Designing a minibinder for an ApaG domain

The target is an ApaG domain from Akkermansiaceae.

Target sequence: MSTKSHSLPVYAPLEMRLVMSGVQAIRRPRPIYRTLFRISICNNGAHPVRLLGRKWTLRERNGNTRIIEASKVFNDYPTLAPGAVFSCSGCHEFDSPPVSMELRLFGNDELGTPFISSPLHFPRSCFQS

Starting binder: VSERARQYSPEQIERMLERMAEFFGNEPVDPRSQAREAAPAGEVVRQPDESGAEFAARVLADFLR

Folding the sequences together gives this model.
Amino acid sequence: MSTKSHSLPVYAPLEMRLVMSGVQAIRRPRPIYRTLFRISICNNGAHPVRLLGRKWTLRERNGNTRIIEASKVFNDYPTLAPGAVFSCSGCHEFDSPPVSMELRLFGNDELGTPFISSPLHFPRSCFQS
Amino acid sequence: VSERARQYSPEQIERMLERMAEFFGNEPVDPRSQAREAAPAGEVVRQPDESGAEFAARVLADFLR
Repeated sequence: MSTKSHSLPVYAPLEMRLVMSGVQAIRRPRPIYRTLFRISICNNGAHPVRLLGRKWTLRERNGNTRIIEASKVFNDYPTLAPGAVFSCSGCHEFDSPPVSMELRLFGNDELGTPFISSPLHFPRSCFQS
Repeated sequence: VSERARQYSPEQIERMLERMAEFFGNEPVDPRSQAREAAPAGEVVRQPDESGAEFAARVLADFLR
């Protein structure tokens, strides 16, 4: 086995949607930029899945890139029954205007088979003044 | 033994660990990419010098407790 392993399986029925967002400059003399958001997560599949963690990839105008990897979704390990829709809110703070935000979730099905979500890319309009 | 720990065979737990480590990567988090967000209470947040495998192990341990 001389080649790189395959990517993690994507659970396509797990749908993330950006419900709302806004960017706000907070401080003087140097502003801190806060992106506020609400995300809905829907299991469009036929079987329950459990969410275990999340990965944020964040970029801002000054070229800084941050990766945040953490356990839990909604301060817990939720099980999403078929058709369940869950919402969460959050924020990220930046030293310059944000230019992209991407979220992936990690979880397993009821047999313990692990998966990742498709990425949620925040649309460019979220970051325009 | 927690109810979650009883739901999974040792083989399933090993597979979960392996796949989570792949998701988080096998290299420590680059300090230049350090998160600026404080960890909310009760969350396991990957540390700057922690490998993906080490982080995955902490997440699974918390999940299965």

Every structure and outcome described here is a computational prediction, and none comes from an experiment.

Round 1. What happens when the binder's loop residue Y8 loses its hydroxyl in the swap Y8F? Result: the swap is predicted to be harmless, and the parent (the best design so far) stays. Tyrosine has no lasting contact here, while phenylalanine rests against target L111 and G112. Elsewhere, binder M20 reaches target P114, but binder F23 leaves target F106, so gains and losses may cancel.

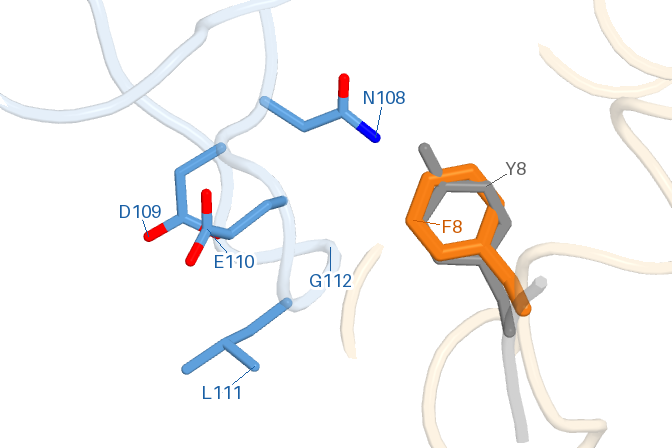
Y8F beside target L111 and G112, with the old side chain gray, the new one orange and target residues blue, as in all close-ups. Each close-up shows one of several predicted models, with close polar atoms joined by dashes; the text follows the consensus of the predictions, so the two can differ.

Round 2. How does the binder respond to R32P in helix 3 together with D62S in helix 4? Result: predicted affinity holds level, and neither swap is kept. Arginine only grazes target N64 and T65, and proline makes no lasting contact. Serine keeps the aspartate's hydrogen bond to target Y77 but no longer lies against that residue. Although the pose shifts, a small, uncharged hydrogen-bonding partner seems adequate at binder position 62.

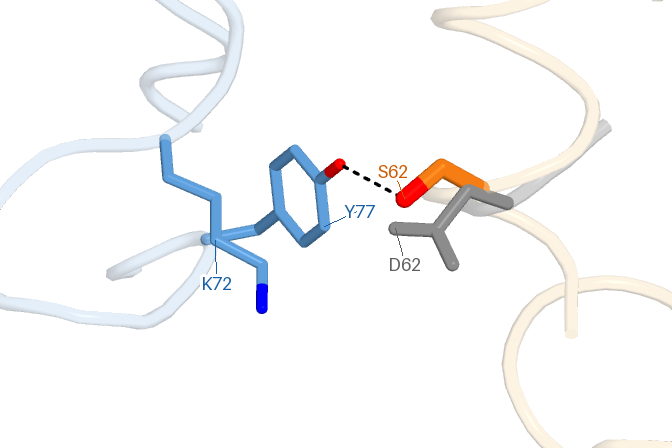
D62S with target K72 and Y77.

Round 3. What follows from F24I, which trades a ring for a branched side chain in the loop after the binder's helix 2? Result: the calculation disfavors it, and the parent stands. The variant cannot be placed reliably on the target. Phenylalanine only brushes target E69, so its contacts do not explain the loss; the ring may instead help shape the binder's own loop.

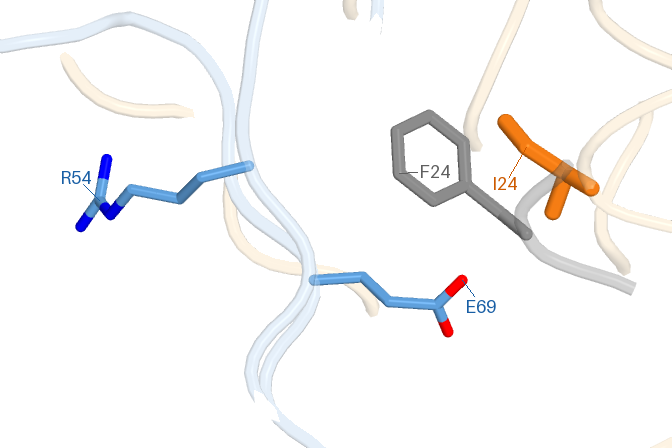
F24I with target R54 and E69.

Round 4. How do V45P, in the loop before the binder's helix 4, and F55D, within that helix, fare together? Result: the pair underperforms badly in silico and is dropped. No dependable pose emerges. In the parent, V45 skims target E69 and A70, and F55 lies against both. Aspartate would replace a broad ring with a negative charge near a target glutamate, while proline restricts the backbone between residues that hydrogen-bond to the target strand. Either could be responsible.

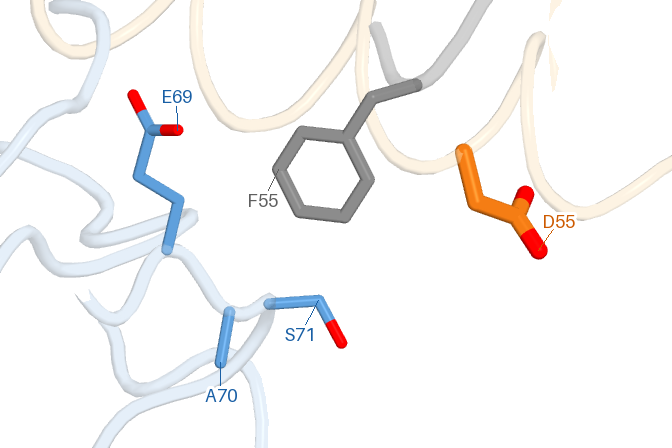
F55D, laid onto the earlier design's pose, with target E69, A70 and S71.

Round 5. What does one more carbon do in V29I, in the loop before the binder's helix 3? Result: predicted affinity rises sharply, and this becomes the parent. Valine lightly touches target E69, and isoleucine is just as lightly in contact with target I67, too little to explain the gain directly. Farther away, binder F23 gains a backbone hydrogen bond to target K55 and a contact with L105, while binder R19 meets target F106. The larger side chain may help seat helix 2 against the target's strands.

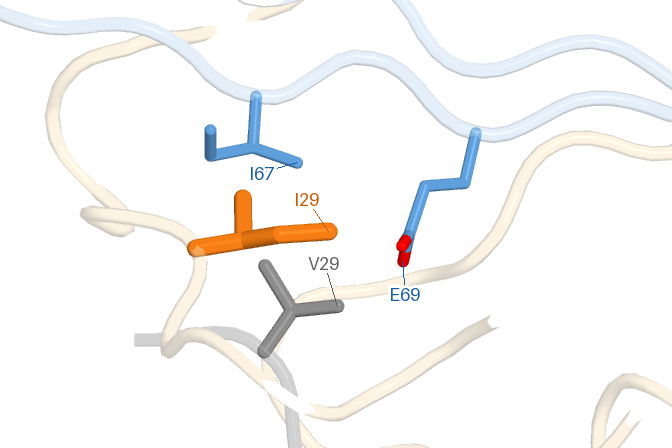
V29I with target I67 and E69.

Round 6. What if two rings in the binder's helix 4 each gain a hydroxyl, through F55Y and F63Y? Result: the calculation strongly disfavors the pair, so both phenylalanines remain. The variant has no trustworthy placement. In the parent, F55 covers target E69 and A70, and F63 sits among target R50, L52 and Y77. A hydroxyl needs room and a polar partner, which a close-fitting site may not supply, but this round cannot apportion the blame.

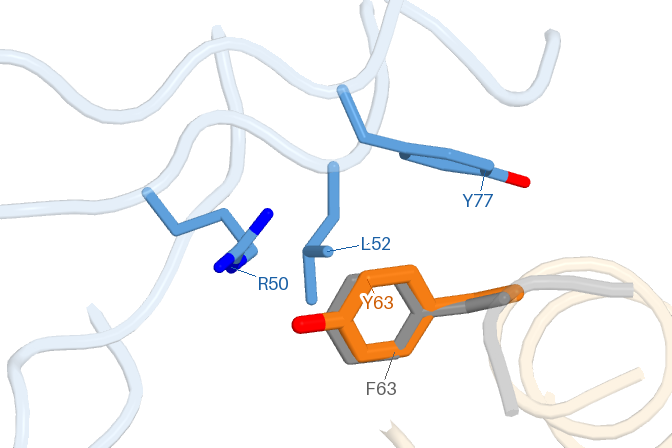
F63Y with target R50, L52 and Y77.

Round 7. What comes of replacing two of the binder's loop glutamates, with E37L and E43Y? Result: the design performs about like its parent in silico and is set aside. Leucine keeps contact with target I68 but gives up the salt bridge to R66 and the hydrogen bond to H92. Tyrosine lies against target A70 and K72, losing the glutamate's salt bridge to R54 and hydrogen bond to the N75 backbone. Exposed charge pairs compete with water, which may be why they can be traded for nonpolar contact.

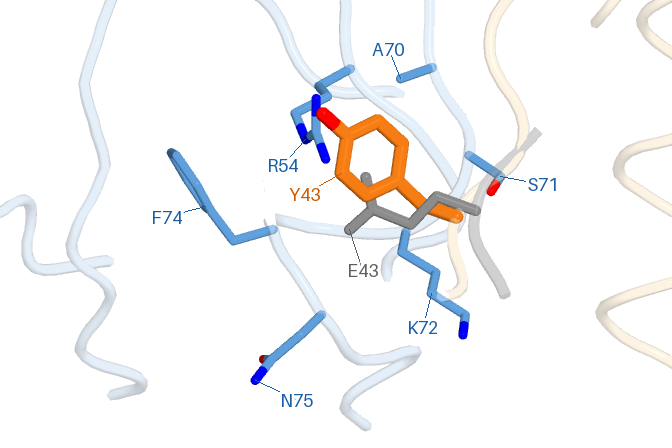
E43Y with target R54, A70, K72 and N75.

Round 8. How do the binder loop swaps D30R and E37H turn out? Result: together they are predicted to be harmful, and they are discarded. Position 30 has no lasting target contact with either side chain. Histidine keeps only target I68, much as leucine does in round 7, so the lost salt bridge is an unconvincing explanation. The contacts that binder F23 and R19 gain in round 5 also vanish, hinting at a less well seated helix 2, though either swap could cause that.

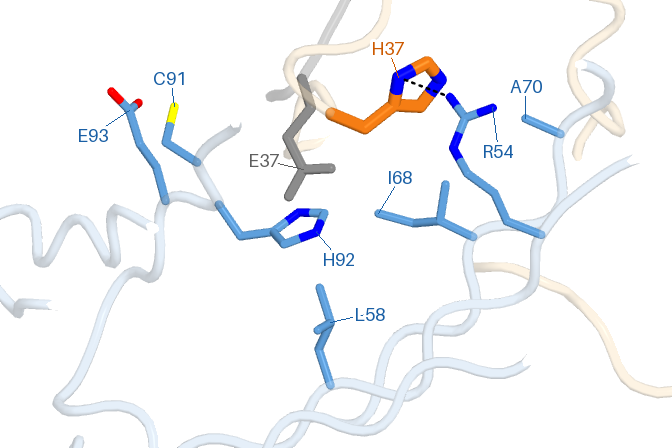
E37H with target I68, H92 and E93.

Round 9. What is the effect of M20L in the binder's helix 2? Result: predicted affinity falls, and methionine stays. Both side chains touch target F106, but their neighbors rearrange. Binder F23 loses target R104 and its backbone hydrogen bond to K55, and binder R19 leaves target F106, while binder M16 and F24 gain contacts. Branched leucine may fit differently from flexible methionine, at a cost that depends on its surroundings.

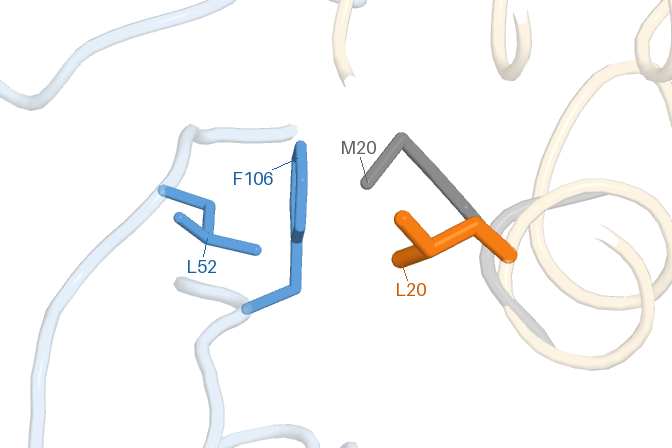
M20L with target L52 and F106.

Round 10. What does the calculation make of V59S in the binder's helix 4? Result: the swap is disfavored, and the parent is unchanged. Valine sits snugly against target S71, whereas serine only skims S71 and Y77. Binder V44 also loses its close fit against target S71. Although that target residue is polar, the binder seems to do better covering it with nonpolar bulk than offering it another hydroxyl.

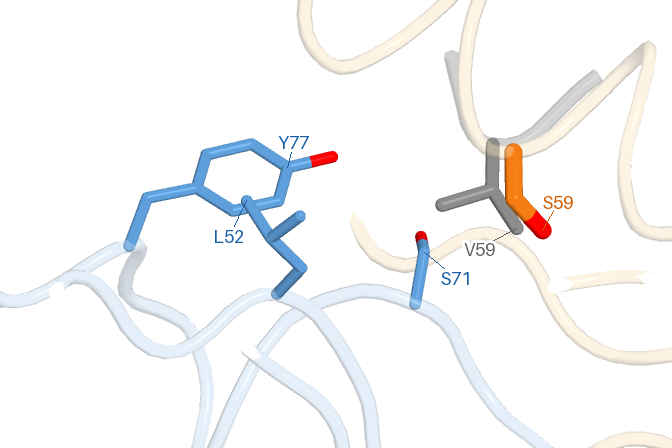
V59S with target L52, S71 and Y77.

Round 11. How does a larger ring fare in the binder's helix 4, with F63W? Result: it underperforms in silico and is not kept. Tryptophan touches the same target residues as phenylalanine, R50, L52 and Y77. Contacts shift elsewhere, with some gained and others lost, including binder R36 with target E93 and binder V44 with target S71. Phenylalanine may already fill this site, so that extra bulk displaces other parts of the binder.

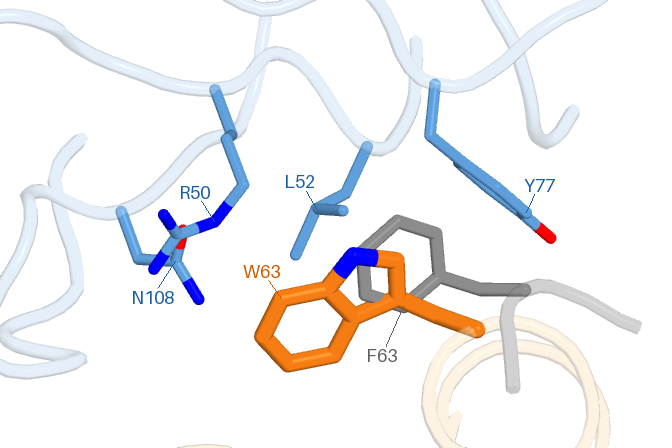
F63W with target R50, L52 and Y77.

Round 12. What happens with E37T alone, in the loop after the binder's helix 3? Result: predicted affinity is essentially unchanged, and the parent stays. Threonine keeps target I68 while losing the salt bridge to R66 and the hydrogen bond to H92. This single swap supports the suggestion from round 7 that the glutamate's polar contacts add little overall.

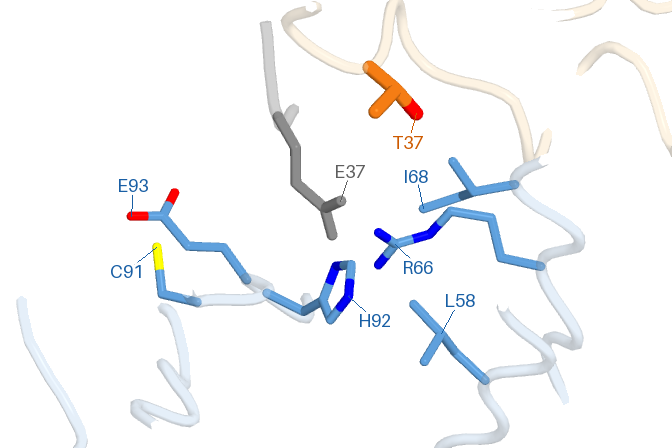
E37T with target R66, I68 and H92.

Round 13. What does V44L do in the loop before the binder's helix 4? Result: it is predicted to be helpful, and the new parent carries V29I and V44L. Like valine, leucine lies against target S71 and hydrogen-bonds to it through the backbone. Elsewhere, binder F23 gains target R54 and binder F24 loses target G53. These changes do not clearly explain the gain, though a longer nonpolar side chain may cover those hydrogen bonds better.

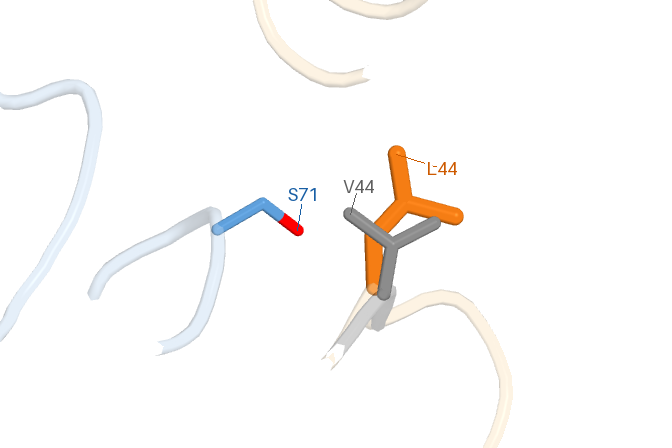
V44L with target S71.

Round 14. How do Y8S and I29L, in separate binder loops, perform together? Result: predicted affinity falls steeply, and neither is carried forward. In this parent, Y8 rests against target G112, a contact serine cannot keep. Leucine touches target I67 just as isoleucine does, yet binder G25 loses its backbone hydrogen bond to target E69, and binder M20 leaves target L52. The missing ring, the altered branching or both could be unsettling the interface.

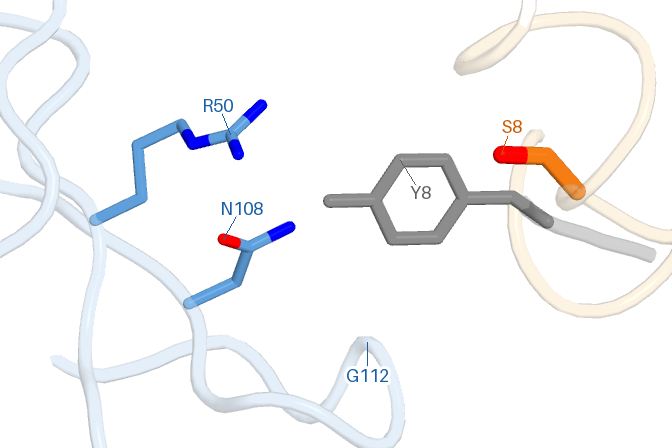
Y8S with target R50, N108 and G112.

Round 15. What about the binder loop swaps S9T and E37Y? Result: the pair outperforms the parent in silico, and both join V29I and V44L. Neither serine nor threonine has a lasting target contact. Tyrosine gives up the salt bridge to target R66, keeps I68, reaches H92 and hydrogen-bonds to R54. A ring with a polar tip plausibly suits this mixed patch, though the contribution of S9T cannot be separated out.

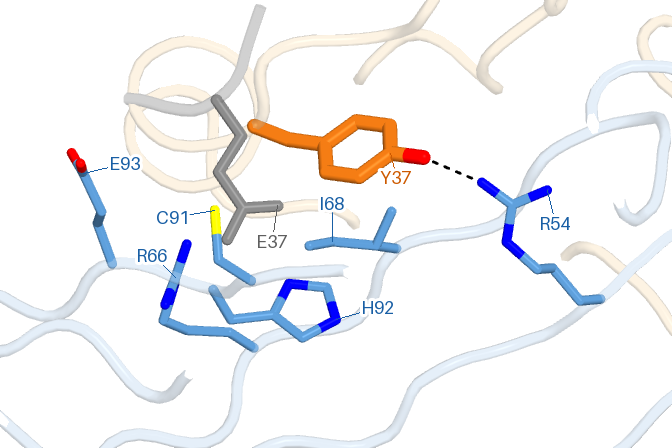
E37Y with target R54, R66, I68 and H92.

Round 16. What follows from R19A in the binder's helix 2, combined with the loop swap A41P? Result: the pair is predicted to be harmless, and the parent is retained. Arginine touches target L8, F106 and P114, and alanine still reaches F106 and P114. Proline just grazes target N75, where alanine has no lasting contact. Much of the useful contact at binder position 19 may therefore lie near the backbone, with little need for the charged tip.

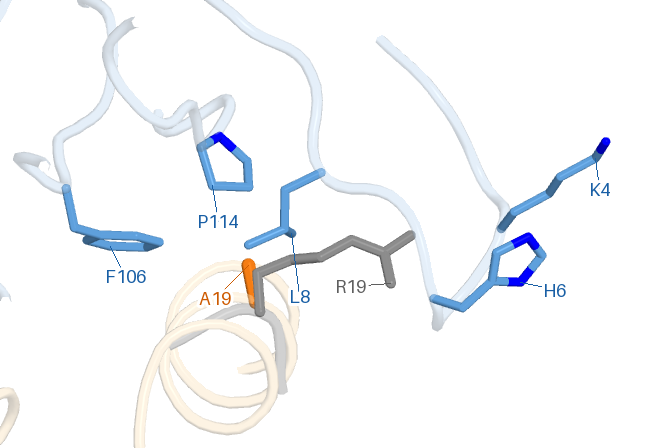
R19A with target L8, F106 and P114.

Round 17. How does F55Y behave on its own in the binder's helix 4? Result: the calculation disfavors it, so phenylalanine stays. Tyrosine adds hydrogen bonds to the backbone of target E69 and S71 but loses contact with A70. Binder I29 also leaves target I67, and binder L44 fits less closely against target S71. Neither the new hydrogen bonds nor new salt bridges elsewhere appear to repay the lost packing. This swap may thus account for part of the decline in round 6.

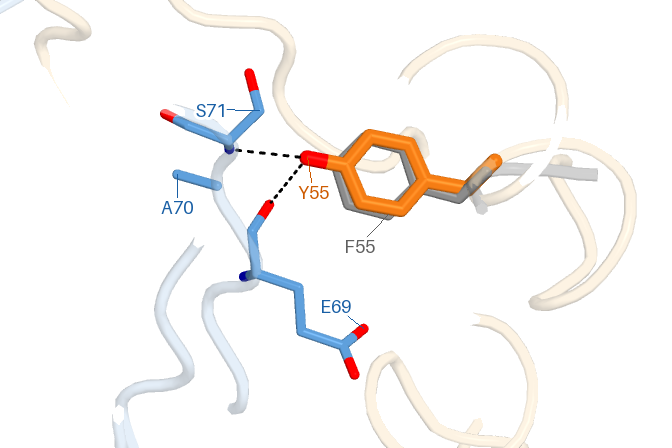
F55Y with target E69, A70 and S71.

Round 18. What does V45I do in the loop before the binder's helix 4? Result: the calculation is indifferent, and valine remains. Valine only brushes target E69 and A70, while isoleucine settles against A70, and binder E43 regains contact with target K72. A little more contact does not by itself raise predicted affinity.

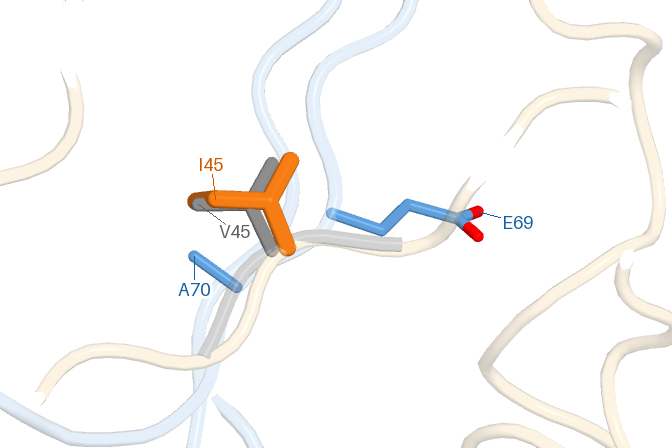
V45I with target E69 and A70.

Round 19. How does M20L in the binder's helix 2 fare alongside the loop swap P40G? Result: predicted affinity stays about level, and neither is adopted. Methionine touches target L52 and F106, whereas leucine moves to P114. Glycine loses the proline's faint contact with target N75. Helix 2 sheds some contacts, while binder R4 and Q7 gain polar links to target D76 and R50, respectively. The different parent or the glycine could explain why leucine costs less than in round 9.

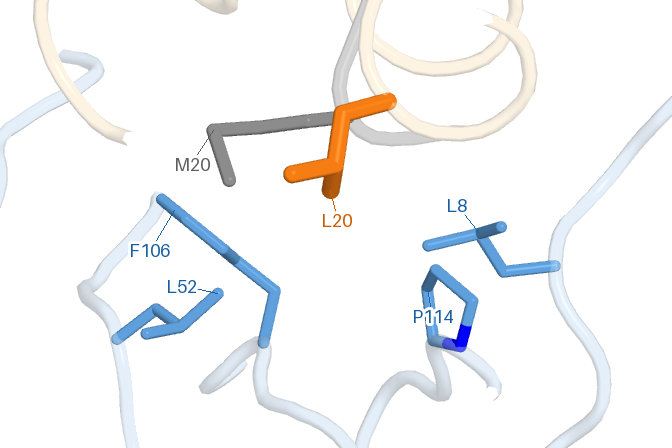
M20L with target L8, L52, F106 and P114.

The best design overall is the parent from round 15, carrying S9T, V29I, E37Y and V44L. It has a confidently predicted interface and far outperforms the starting binder in silico.

Final binder: VSERARQYTPEQIERMLERMAEFFGNEPIDPRSQARYAAPAGELVRQPDESGAEFAARVLADFLR

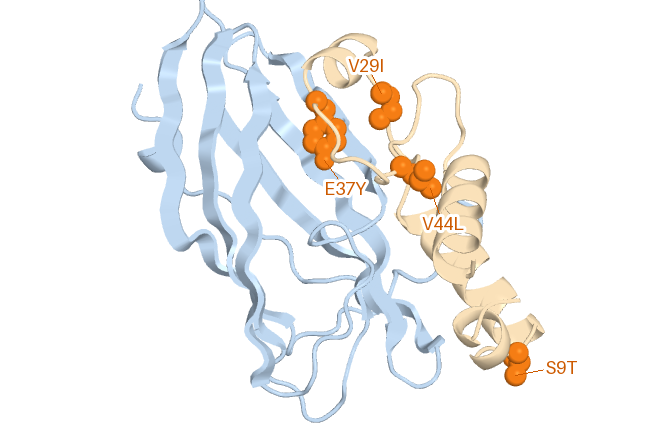
The whole final complex, with the target pale blue, the binder pale orange and side chains that differ from the start shown as orange spheres.

What does this target want from a binder? The predictions favor nonpolar side chains of well-matched shape, supported by backbone hydrogen bonds. In helix 2, binder M20 covers target L52 and F106, and F23, itself never swapped, reaches across target L8, R54, K55, R104 to F106, and I116. Binder L44 and R46 pair backbone to backbone with target S71 and E69. In helix 4, the favored residues are phenylalanine at 55 against target E69 and A70, valine at 59 against target S71, and phenylalanine at 63 against target R50, L52 and Y77.

In the binder's loops, the predictions favor phenylalanine at 24, isoleucine at 29 and leucine at 44. Tyrosine at 37, beside target R54, I68 and H92, is favored in the company of T9, and either ring tried at 8 is acceptable. The binder's charges at 19, 37, 43 and 62 appear replaceable.

The calculations argue against adding a hydroxyl at binder position 55, enlarging the ring at 63, making 59 small and polar, or replacing the ring at 24 with isoleucine. Leucine at 20 offers no predicted gain. The pairs V45P with F55D, F55Y with F63Y, Y8S with I29L, and D30R with E37H are also disfavored.